The target is a short-chain dehydrogenase/reductase family protein from the Terrabacteria group.

Target sequence: MFEGKVAIVTGGASGIGFATAKKLILKGATVVICDINDNIEDIASYLGNRCYGIKCDVSKEDDVKLVVETTLKNYHKIDFLVANAGIGGNANKPHELSFEDYNKVISVNQNGIFLFNKYVISSMLENGGGAIVNTSSMFGVVGTNSAFAYSVSKGAINNMTRSLALTYAKDNIRVNAVAPGYVDTPILKDVPKEYKDVMASSIPMGRLGKDSEIANLICYLLSDEASFITGDIVSIDGGFTAA

Starting minibinder sequence: SRERVEELERKIEEIKELIVTLKRKKNNLGNNISGEAYLFPELIALIKIVKADLVLKKRMRAEEKGEVVAQ

Backbone model:
């Protein structure tokens, strides 16, 4: 499916990013993963010789440029971007949320996706196009009372995705977002089933999503089978936002 | 009776330990830019669920002891 393709996956050390990188590699792609996690190079080695790992803070423009430049030096093009890195911030009510904590979430989630899209698109314009998937959230589609800065940043990613898609549609660059719901990743492995079941009861399908299910959608949106899909925010939340 | 109170006390302690664990995970993710950042709302939601269960278990223990009339 992706033989000869070169992808960058941000936030690739764990969760959806790791599952996406793994699936891209299994489908024949070469994948550069980046993360602030110090173990990113070990994680890339675990994924095999088609994976290269670079430590990166996506909120720092020089780090983003280094990832793109290194990818181009090693692999000579970028066909795909999965801009997945982000942080949740804290749960303070908006009037008690410090400007610094608010801006931390904005700088990573919103600015980090902008910076990666900016530099990857510059490369895609010179290489005949590509495909991008930005990771949003169901809380970019609907509000929440417990993650204000996160929800703001994910709403911005939705409209950024639409604007980028419109801007570059004639340049053979497709830009879409996925909006996952609650996903059962390894961070939740120690949580007793009873509590996961209560959480799942808020989801129409009655269960948490799997990181592999999100990775499947991301890979579909990157593929030529999605050739007429651009500017779309695709919900994958077990029906959570349909009600 | 005494066995039910002892069971409730054990469950309360287990729930307290889980809350500490979840708060630690939430704090660590709040300082990370990994692909698990959207999971932070999952941890917030889960902490709320676990805290509600703790409140319920404490009320049940108090009712078994005859200390509180529930509404």
């Amino acid at each position: 499916m992706f033989e000869g393709k070169v992808a960058i996956v941000t936030g690739g050390a764990s969760g959806i990013g790791f599952a996406t990188a793994k699936k891209l590699i299994l489908k024949g792609a070469t994948v550069v993963i980046c993360d602030i996690n110090d173990n990113i190079e070990d994680i890339a080695s675990y994924l095999g010789n088609r994976c290269y790992g670079i430590k990166c803070d996506v909120s720092k423009e020089d780090d983003v440029k280094l990832v793109v430049e290194t990818t181009l030096k090693n692999y000579h093009k970028i066909d795909f971007l999965v801009a997945n890195a982000g942080i949740g911030g804290n749960a303070n009510k908006p009037h008690e949320l410090s400007f610094e904590d608010y801006n931390k979430v904005i700088s990573v989630n919103q600015n980090g996706i902008f910076l990666f899209n900016k530099y990857v698109i510059s490369s895609m314009l010179e290489n005949g196009g590509g495909a991008i998937v930005n990771t949003s959230s169901m809380f970019g589609v609907v509000g929440t009372n417990s993650a204000f800065a996160y929800s703001v940043s994910k709403g911005a990613i939705n409209n950024m995705t639409r604007s980028l898609a419109l801007t570059y549609a004639k340049d053979n660059i497709r830009v879409n977002a996925v909006a996952p719901g609650y996903v059962d990743t390894p961070i939740l492995k120690d949580v007793p089933k009873e509590y996961k079941d209560v959480m799942a009861s808020s989801i129409p399908m009655g269960r948490l999503g799997k990181d592999s299910e999100i990775a499947n959608l991301i890979c579909y949106l990157l593929s030529d089978e999605a050739s007429f899909i651009t500017g779309d925010i695709v919900s994958i939340d077990g029906g959570f936002t349909a009600a | 009776s005494r066995e039910r109170v002892e069971e409730l006390e054990r469950k309360i302690e287990e729930i307290k330990e889980l809350i500490v664990t979840l708060k630690r995970k939430k704090n660590n993710l709040g300082n990370n830019i990994s692909g698990e950042a959207y999971l932070f709302p999952e941890l917030i939601a889960l902490i709320k669920i676990v805290k509600a269960d703790l409140v319920l278990k404490k009320r049940m223990r108090a009712e078994e002891k005859g200390e509180v009339v529930a509404q």

All structures and outcomes here are computed predictions, not experimental measurements.

The first variant changes the binder's isoleucine 33 to valine and leucine 46 to isoleucine. It probably binds far worse than the starting design, which is the baseline. There, Ile33 rests against the target's Ile36, Asp57, Val58, Ile87 and Val108, and Leu46 against its Val191 and Tyr195. The variant has no reliable pose, so these nonpolar contacts may depend on exact shape, though either substitution could be responsible.

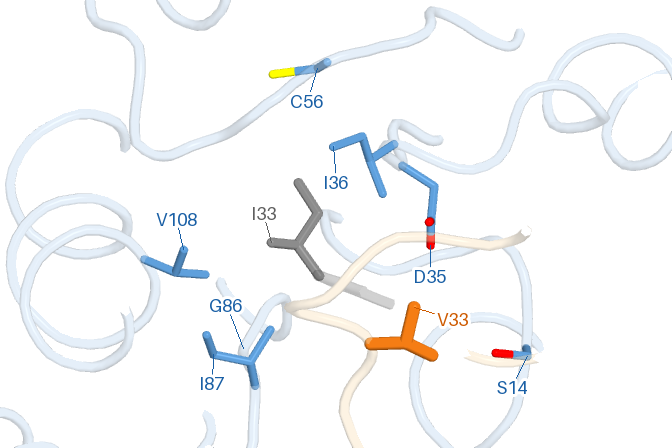
Isoleucine 33 to valine, overlaid on the baseline pose near target Ile36, Ile87 and Val108, with the old side chain gray, the new one orange and target residues blue. In every panel, a dashed line is a polar contact in that particular model; only those that persist from model to model count as bonds in the text.

Changing asparagine 32 to histidine and alanine 45 to glutamate appears, in the model, to compromise binding severely. Binder Asn32 only grazes the target's Ile36, Gly86 and Ile87, while Ala45 sits against its Tyr182. The variant's placement is uncertain, and the old contacts do not explain the loss.

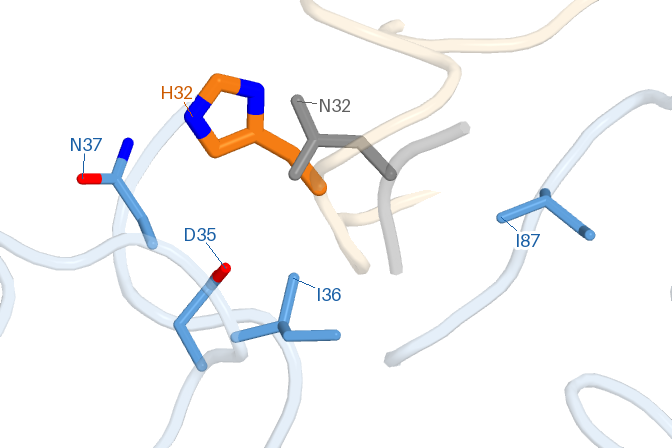
Asparagine 32 to histidine, with target Asp35, Ile36, Asn37 and Ile87.

With asparagine 32 to serine and glutamate 36 to tyrosine, the predicted interaction loses much of its strength, and no dependable pose emerges. Binder Glu36 hydrogen-bonds to target Ser14 in the baseline. A bulky ring may not reproduce that contact, but its effect cannot be separated from the serine's.

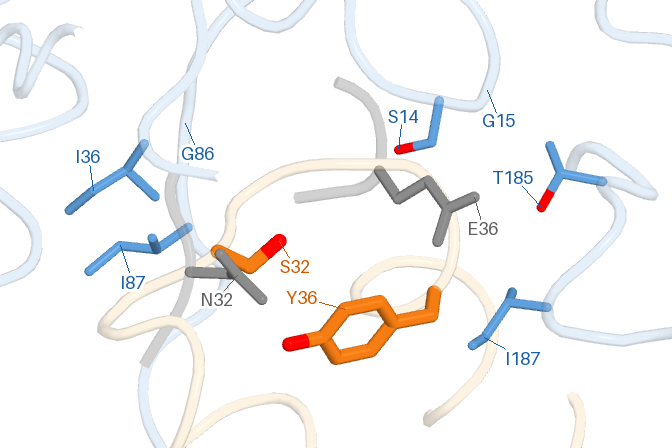
Glutamate 36 to tyrosine and asparagine 32 to serine, overlaid on the baseline pose near target Ser14, Ile36 and Ile87.

Given asparagine 32 to phenylalanine alone, the binder will likely bind far worse. Despite the asparagine's slight contact with the target, replacing it leaves the complex without a trustworthy pose. This binder loop may be unable to accommodate so large and wholly nonpolar a side chain.

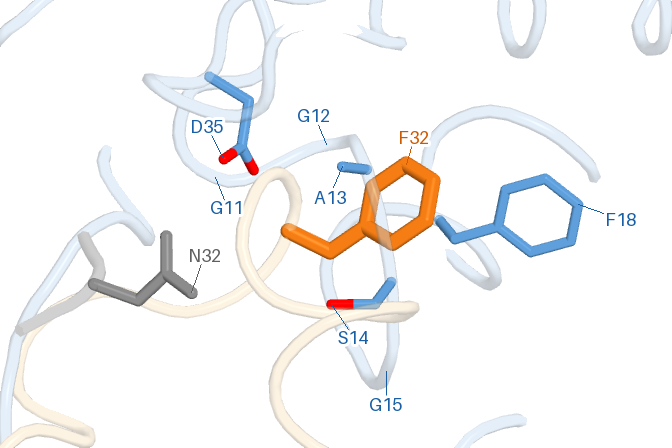
Asparagine 32 to phenylalanine, overlaid on the baseline pose near target Ser14, Phe18 and Asp35.

For alanine 37 to tryptophan, the computed verdict is a badly impaired binder. Ala37, in the binder's second helix, lies against target Gly86 and Ile87. The variant cannot be placed with confidence, which suggests that a space suited to a methyl group has no room for an indole.

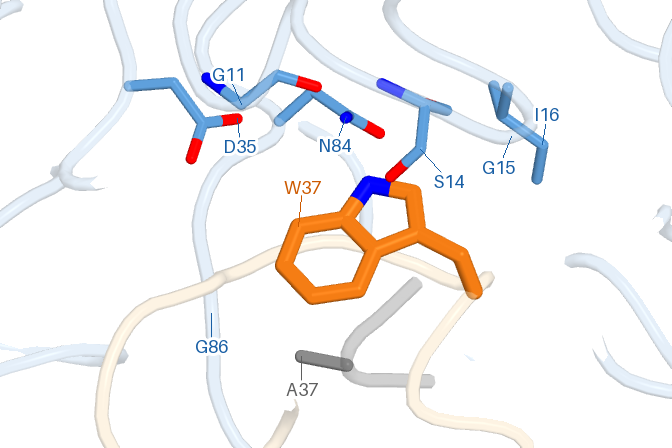
Alanine 37 to tryptophan, overlaid on the baseline pose near target Ile16, Asn84 and Gly86.

The model says leucine 18 to isoleucine with aspartate 53 to glutamate greatly weakens the interface. Binder Leu18 touches target Pro192 and Tyr195, while Asp53 hydrogen-bonds to that tyrosine and lies near the like-charged target Glu194. The new pose is unresolved. Altered branching could spoil the packing, or the longer acid could miss the hydrogen bond while keeping the repulsion.

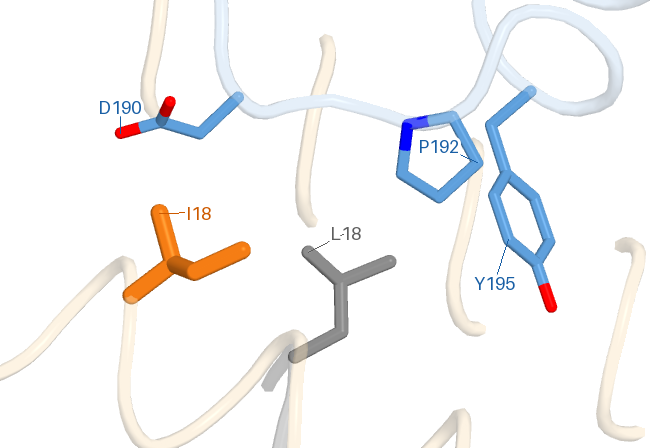
Leucine 18 to isoleucine, overlaid on the baseline pose near target Asp190, Pro192 and Tyr195.

The variant with serine 34 to leucine and tyrosine 38 to lysine probably binds far worse than the baseline and has no settled pose. Binder Ser34 brushes the target's glycine-rich loops, where leucine may crowd. Tyr38 lies against target Ile16, Pro180 and Val183, nonpolar surroundings that plausibly disfavor a charge.

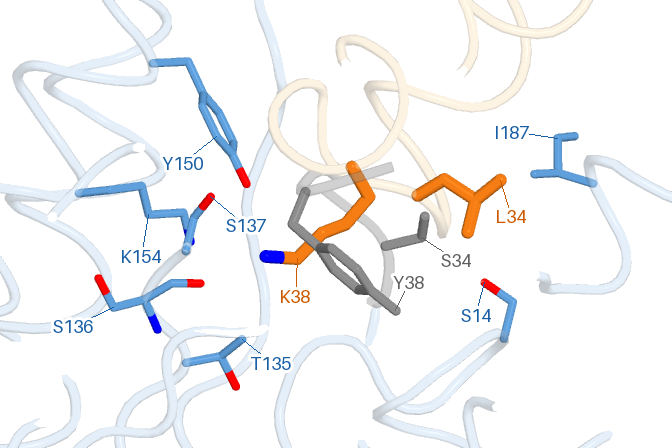
Tyrosine 38 to lysine and serine 34 to leucine, overlaid on the baseline pose near target Ser14, Tyr150 and Lys154.

Combining tyrosine 38 to glutamate with aspartate 53 to proline appears to cost much of the predicted binding. No reliable pose remains to inspect, but both substitutions carry risks. Glutamate replaces the ring with a charge, while proline gives up the hydrogen bond to target Tyr195 and may distort the binder's second helix.

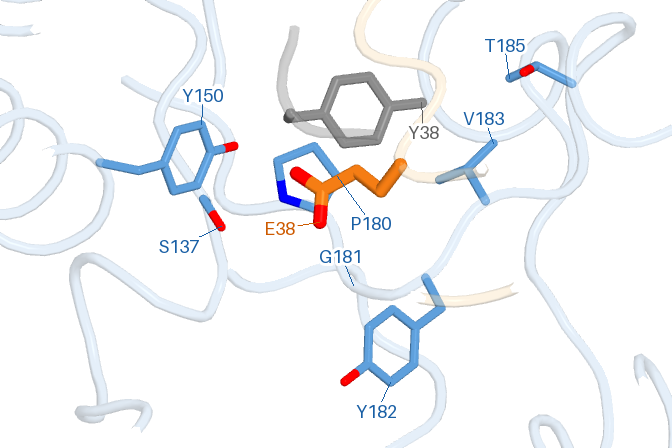
Tyrosine 38 to glutamate, overlaid on the baseline pose near target Tyr150, Pro180 and Val183.

With leucine 22 to asparagine and proline 41 to phenylalanine, the modelled interaction loses considerable strength and its geometry becomes uncertain. Binder Leu22 only skims target Val191, whereas Pro41 nestles against target Phe139 and Tyr150. Phenylalanine may overfill that space, or asparagine may destabilize the binder's first helix.

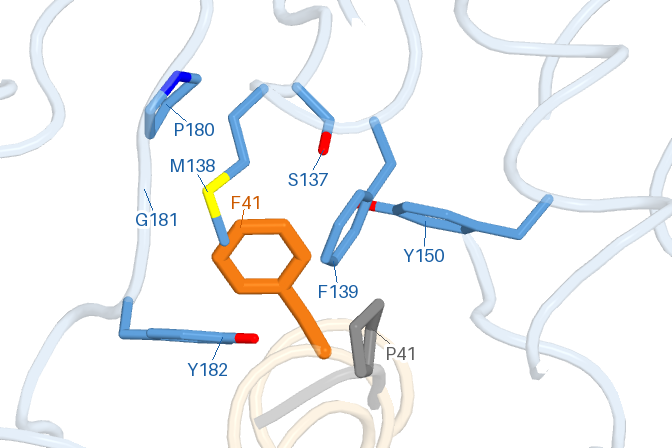
Proline 41 to phenylalanine, with target Phe139, Tyr150 and Tyr182.

Given lysine 26 to leucine and glutamate 36 to leucine, the binder will likely bind far worse, with no dependable pose. Its Lys26 hardly reaches target Ala91, so the loss of Glu36's hydrogen bond to target Ser14 is the more obvious suspect, although neither substitution is isolated.

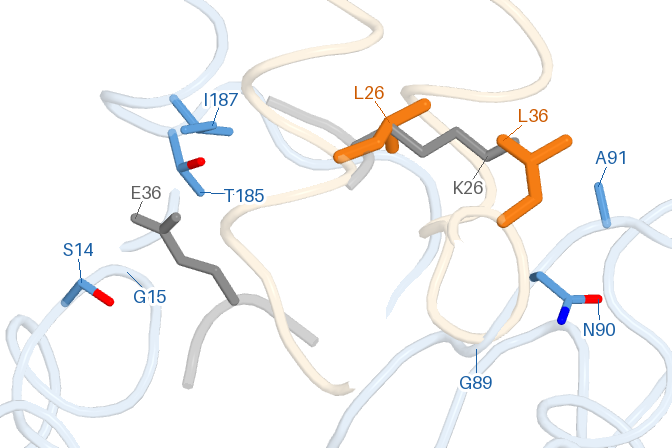
Glutamate 36 to leucine and lysine 26 to leucine, overlaid on the baseline pose near target Ser14 and Ala91.

For tyrosine 38 to methionine with leucine 43 to phenylalanine, the predicted verdict is a severely impaired binder of uncertain placement. Methionine offers target Ile16, Pro180 and Val183 a nonpolar partner but lacks the ring and hydroxyl. Binder Leu43 has only marginal contact with target Leu188, and added bulk there could also contribute.

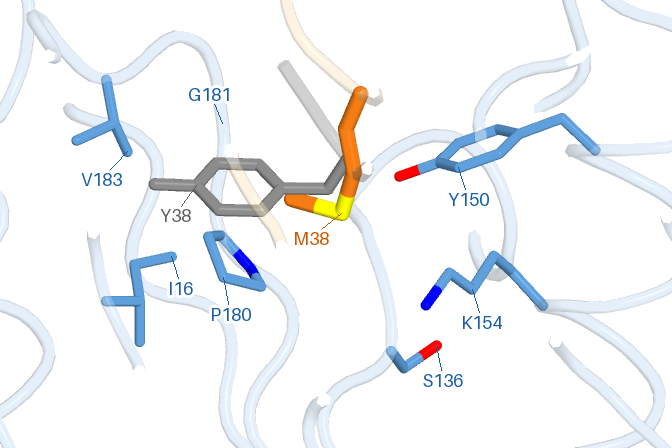
Tyrosine 38 to methionine, with target Ile16, Pro180 and Val183.

The model says serine 34 to arginine with proline 41 to arginine weakens the interface sharply, leaving no credible pose. Both small residues become long and charged, one beside the target's Gly11 and Gly86, the other against its Phe139 and Tyr150. Crowding or buried charge at either site could account for this.

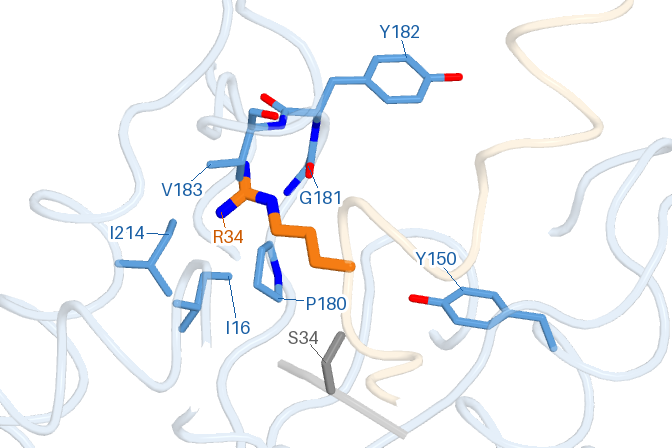
Serine 34 to arginine, overlaid on the baseline pose near target Ile16, Tyr150 and Tyr182.

Tyrosine 38 to phenylalanine, on its own, probably binds far worse than the baseline. The ring is retained, yet the pose becomes unreliable, which points to the hydroxyl. The baseline's contacts with target Ile16, Pro180 and Val183 do not explain why that group matters.

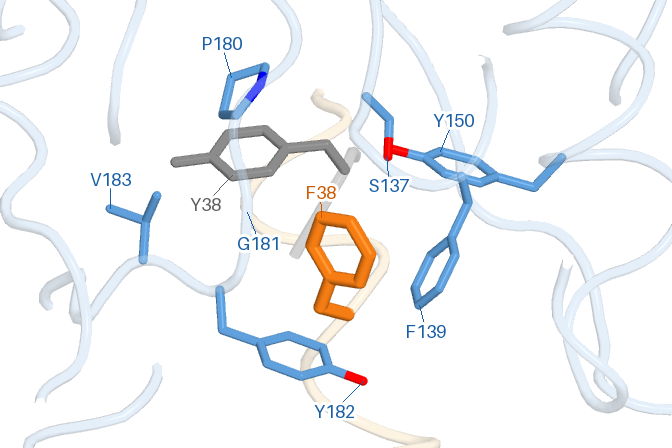
Tyrosine 38 to phenylalanine, overlaid on the baseline pose near target Tyr150, Pro180 and Val183.

Changing leucine 18 to phenylalanine and leucine 39 to serine appears to boost predicted binding greatly. Binder Phe18 keeps the contacts with target Pro192 and Tyr195 and adds Val191, plausibly because a broad ring covers this nonpolar patch better. Ser39 largely withdraws from target Thr185 and Ile187. The backbones of binder Leu29, Asn31 and Gly35 gain hydrogen bonds to target Gly88, Lys104 and Asn84, respectively, while Gly35 loses one to target Gly11. The gain belongs to the pair, and this variant becomes the baseline.

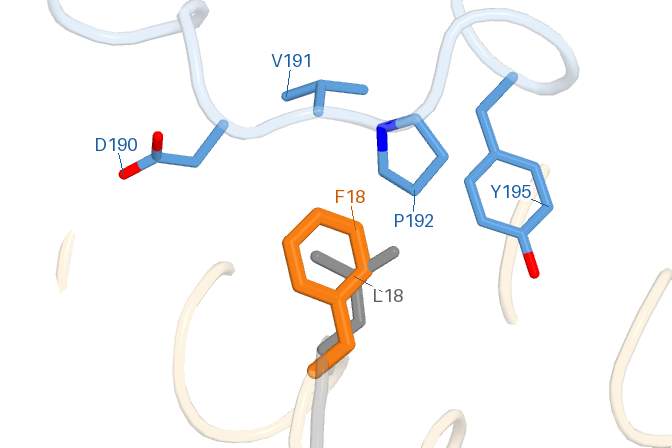
Leucine 18 to phenylalanine, with target Val191, Pro192 and Tyr195.

With glutamate 42 to threonine, the predicted interaction gains strength over the new baseline. Binder Glu42 touches target Tyr182 and Val183 and hydrogen-bonds to the latter's backbone. Thr42 gives up Val183 but lies against Tyr182 and Met199, and binder Ala45 regains contact with Tyr182. A compact, uncharged side chain seems to suit these surroundings better, even at the cost of a hydrogen bond. Thr42 joins the baseline.

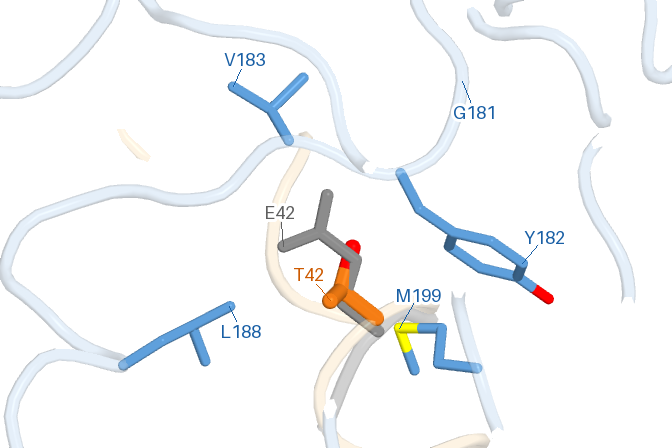
Glutamate 42 to threonine, with target Tyr182, Val183 and Met199.

Given asparagine 32 to histidine, now alone, the binder will likely bind about as well as before. Histidine grazes target Gly86 and Ile87 just as asparagine does, and binder Leu46 loses contact with target Leu188. A polar ring is thus tolerated in this background, but the baseline keeps Asn32.

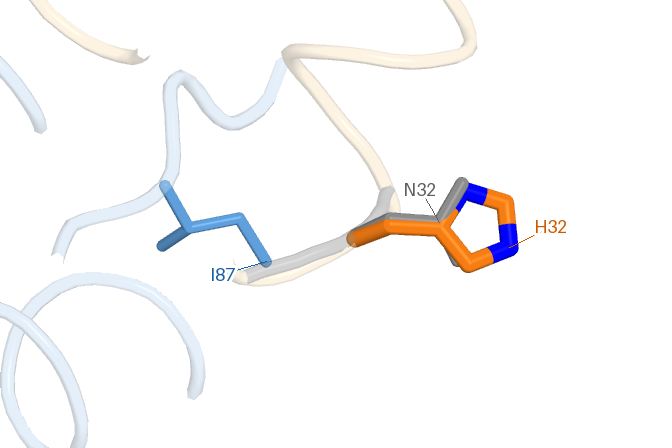
Asparagine 32 to histidine, with target Ile87.

For leucine 29 to valine with alanine 45 to glutamate, the computed verdict is a roughly equivalent binder. Val29 keeps the backbone hydrogen bond to target Gly88 but no longer reaches Ile187, while Glu45 touches target Met199 as well as Tyr182. Binder Glu36 gains a hydrogen bond to target Ser14, and Leu43 a contact with target Leu188. Gains and losses may cancel, and neither substitution is kept. His32 and Glu45 are each tolerated now, so their earlier joint loss may reflect the combination or the older background.

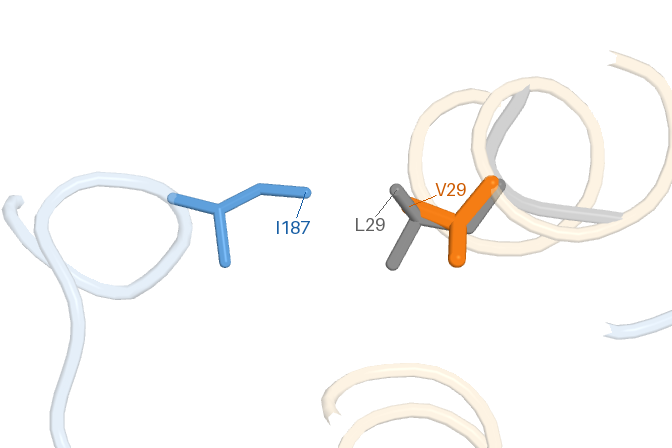
Leucine 29 to valine, with target Ile187.

The model says returning serine 39 to leucine leaves the interface about as strong. Leu39 meets target Val183 and Thr185, binder Phe40 gains target Tyr150, and Thr42 hydrogen-bonds to the backbone of target Val183. In exchange, binder Tyr38, Thr42 and Leu46 lose contact with target Thr185, Tyr182 and Leu188, respectively. Ser39 stays. The neutral reversal suggests that Phe18 supplies most of the earlier paired gain, although Thr42 is now present too.

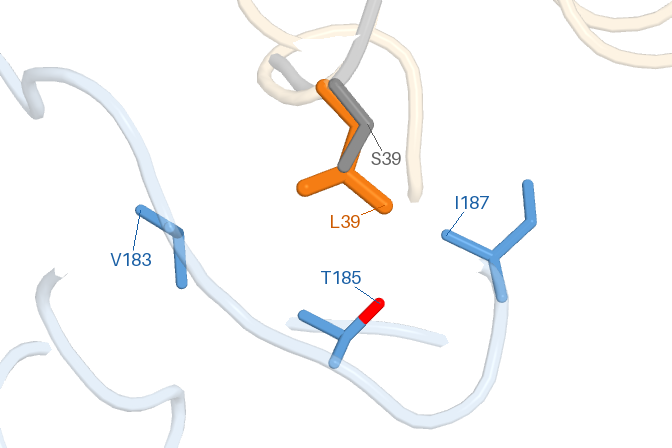
Serine 39 to leucine, with target Val183, Thr185 and Ile187.

The best design overall carries leucine 18 to phenylalanine, leucine 39 to serine and glutamate 42 to threonine. It has a confidently modelled interface and is predicted to bind far better than the start.

Final sequence: SRERVEELERKIEEIKEFIVTLKRKKNNLGNNISGEAYSFPTLIALIKIVKADLVLKKRMRAEEKGEVVAQ

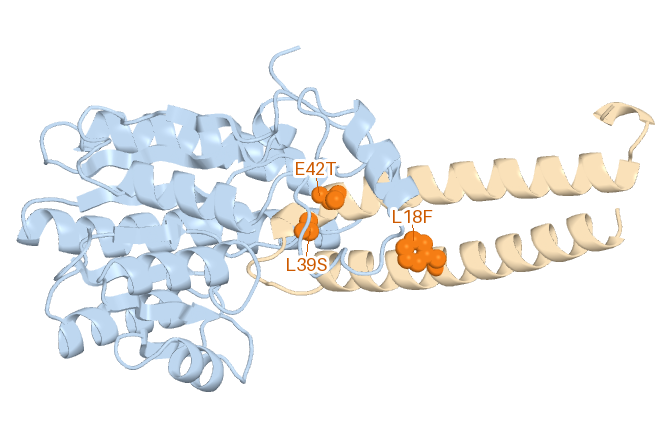
The whole final complex, with the target pale blue, the binder pale orange and the side chains that differ from the start as orange spheres.

The predictions favor a binder that covers the target's nonpolar patch around Val191, Pro192, Tyr195 and Met199, using an aromatic ring at position 18 alongside Leu46, Ile49 and Val50, with Asp53 hydrogen-bonding to target Tyr195. They favor compact, uncharged threonine over glutamate at 42 and a small side chain at 37. They also favor tyrosine at 38, which in the final model hydrogen-bonds to target Asp211, a possible reason for needing the hydroxyl.

Backbone hydrogen bonds from binder residues 29 to 35 help hold the target's loops around Asn84 to Gly89. Binder Ile33 against target Ile36 and Val108, Pro41 against Phe139 and Tyr150, and Ser34 and Glu36 against the glycine-rich loops all seem worth keeping, though they are only ever changed in pairs. Position 39 accepts serine or leucine, and positions 29, 32 and 45 show some latitude in the improved background. The clearest things to avoid, each predicted to be very costly on its own in the starting design, are phenylalanine at 32, tryptophan at 37 and removal of the hydroxyl at 38.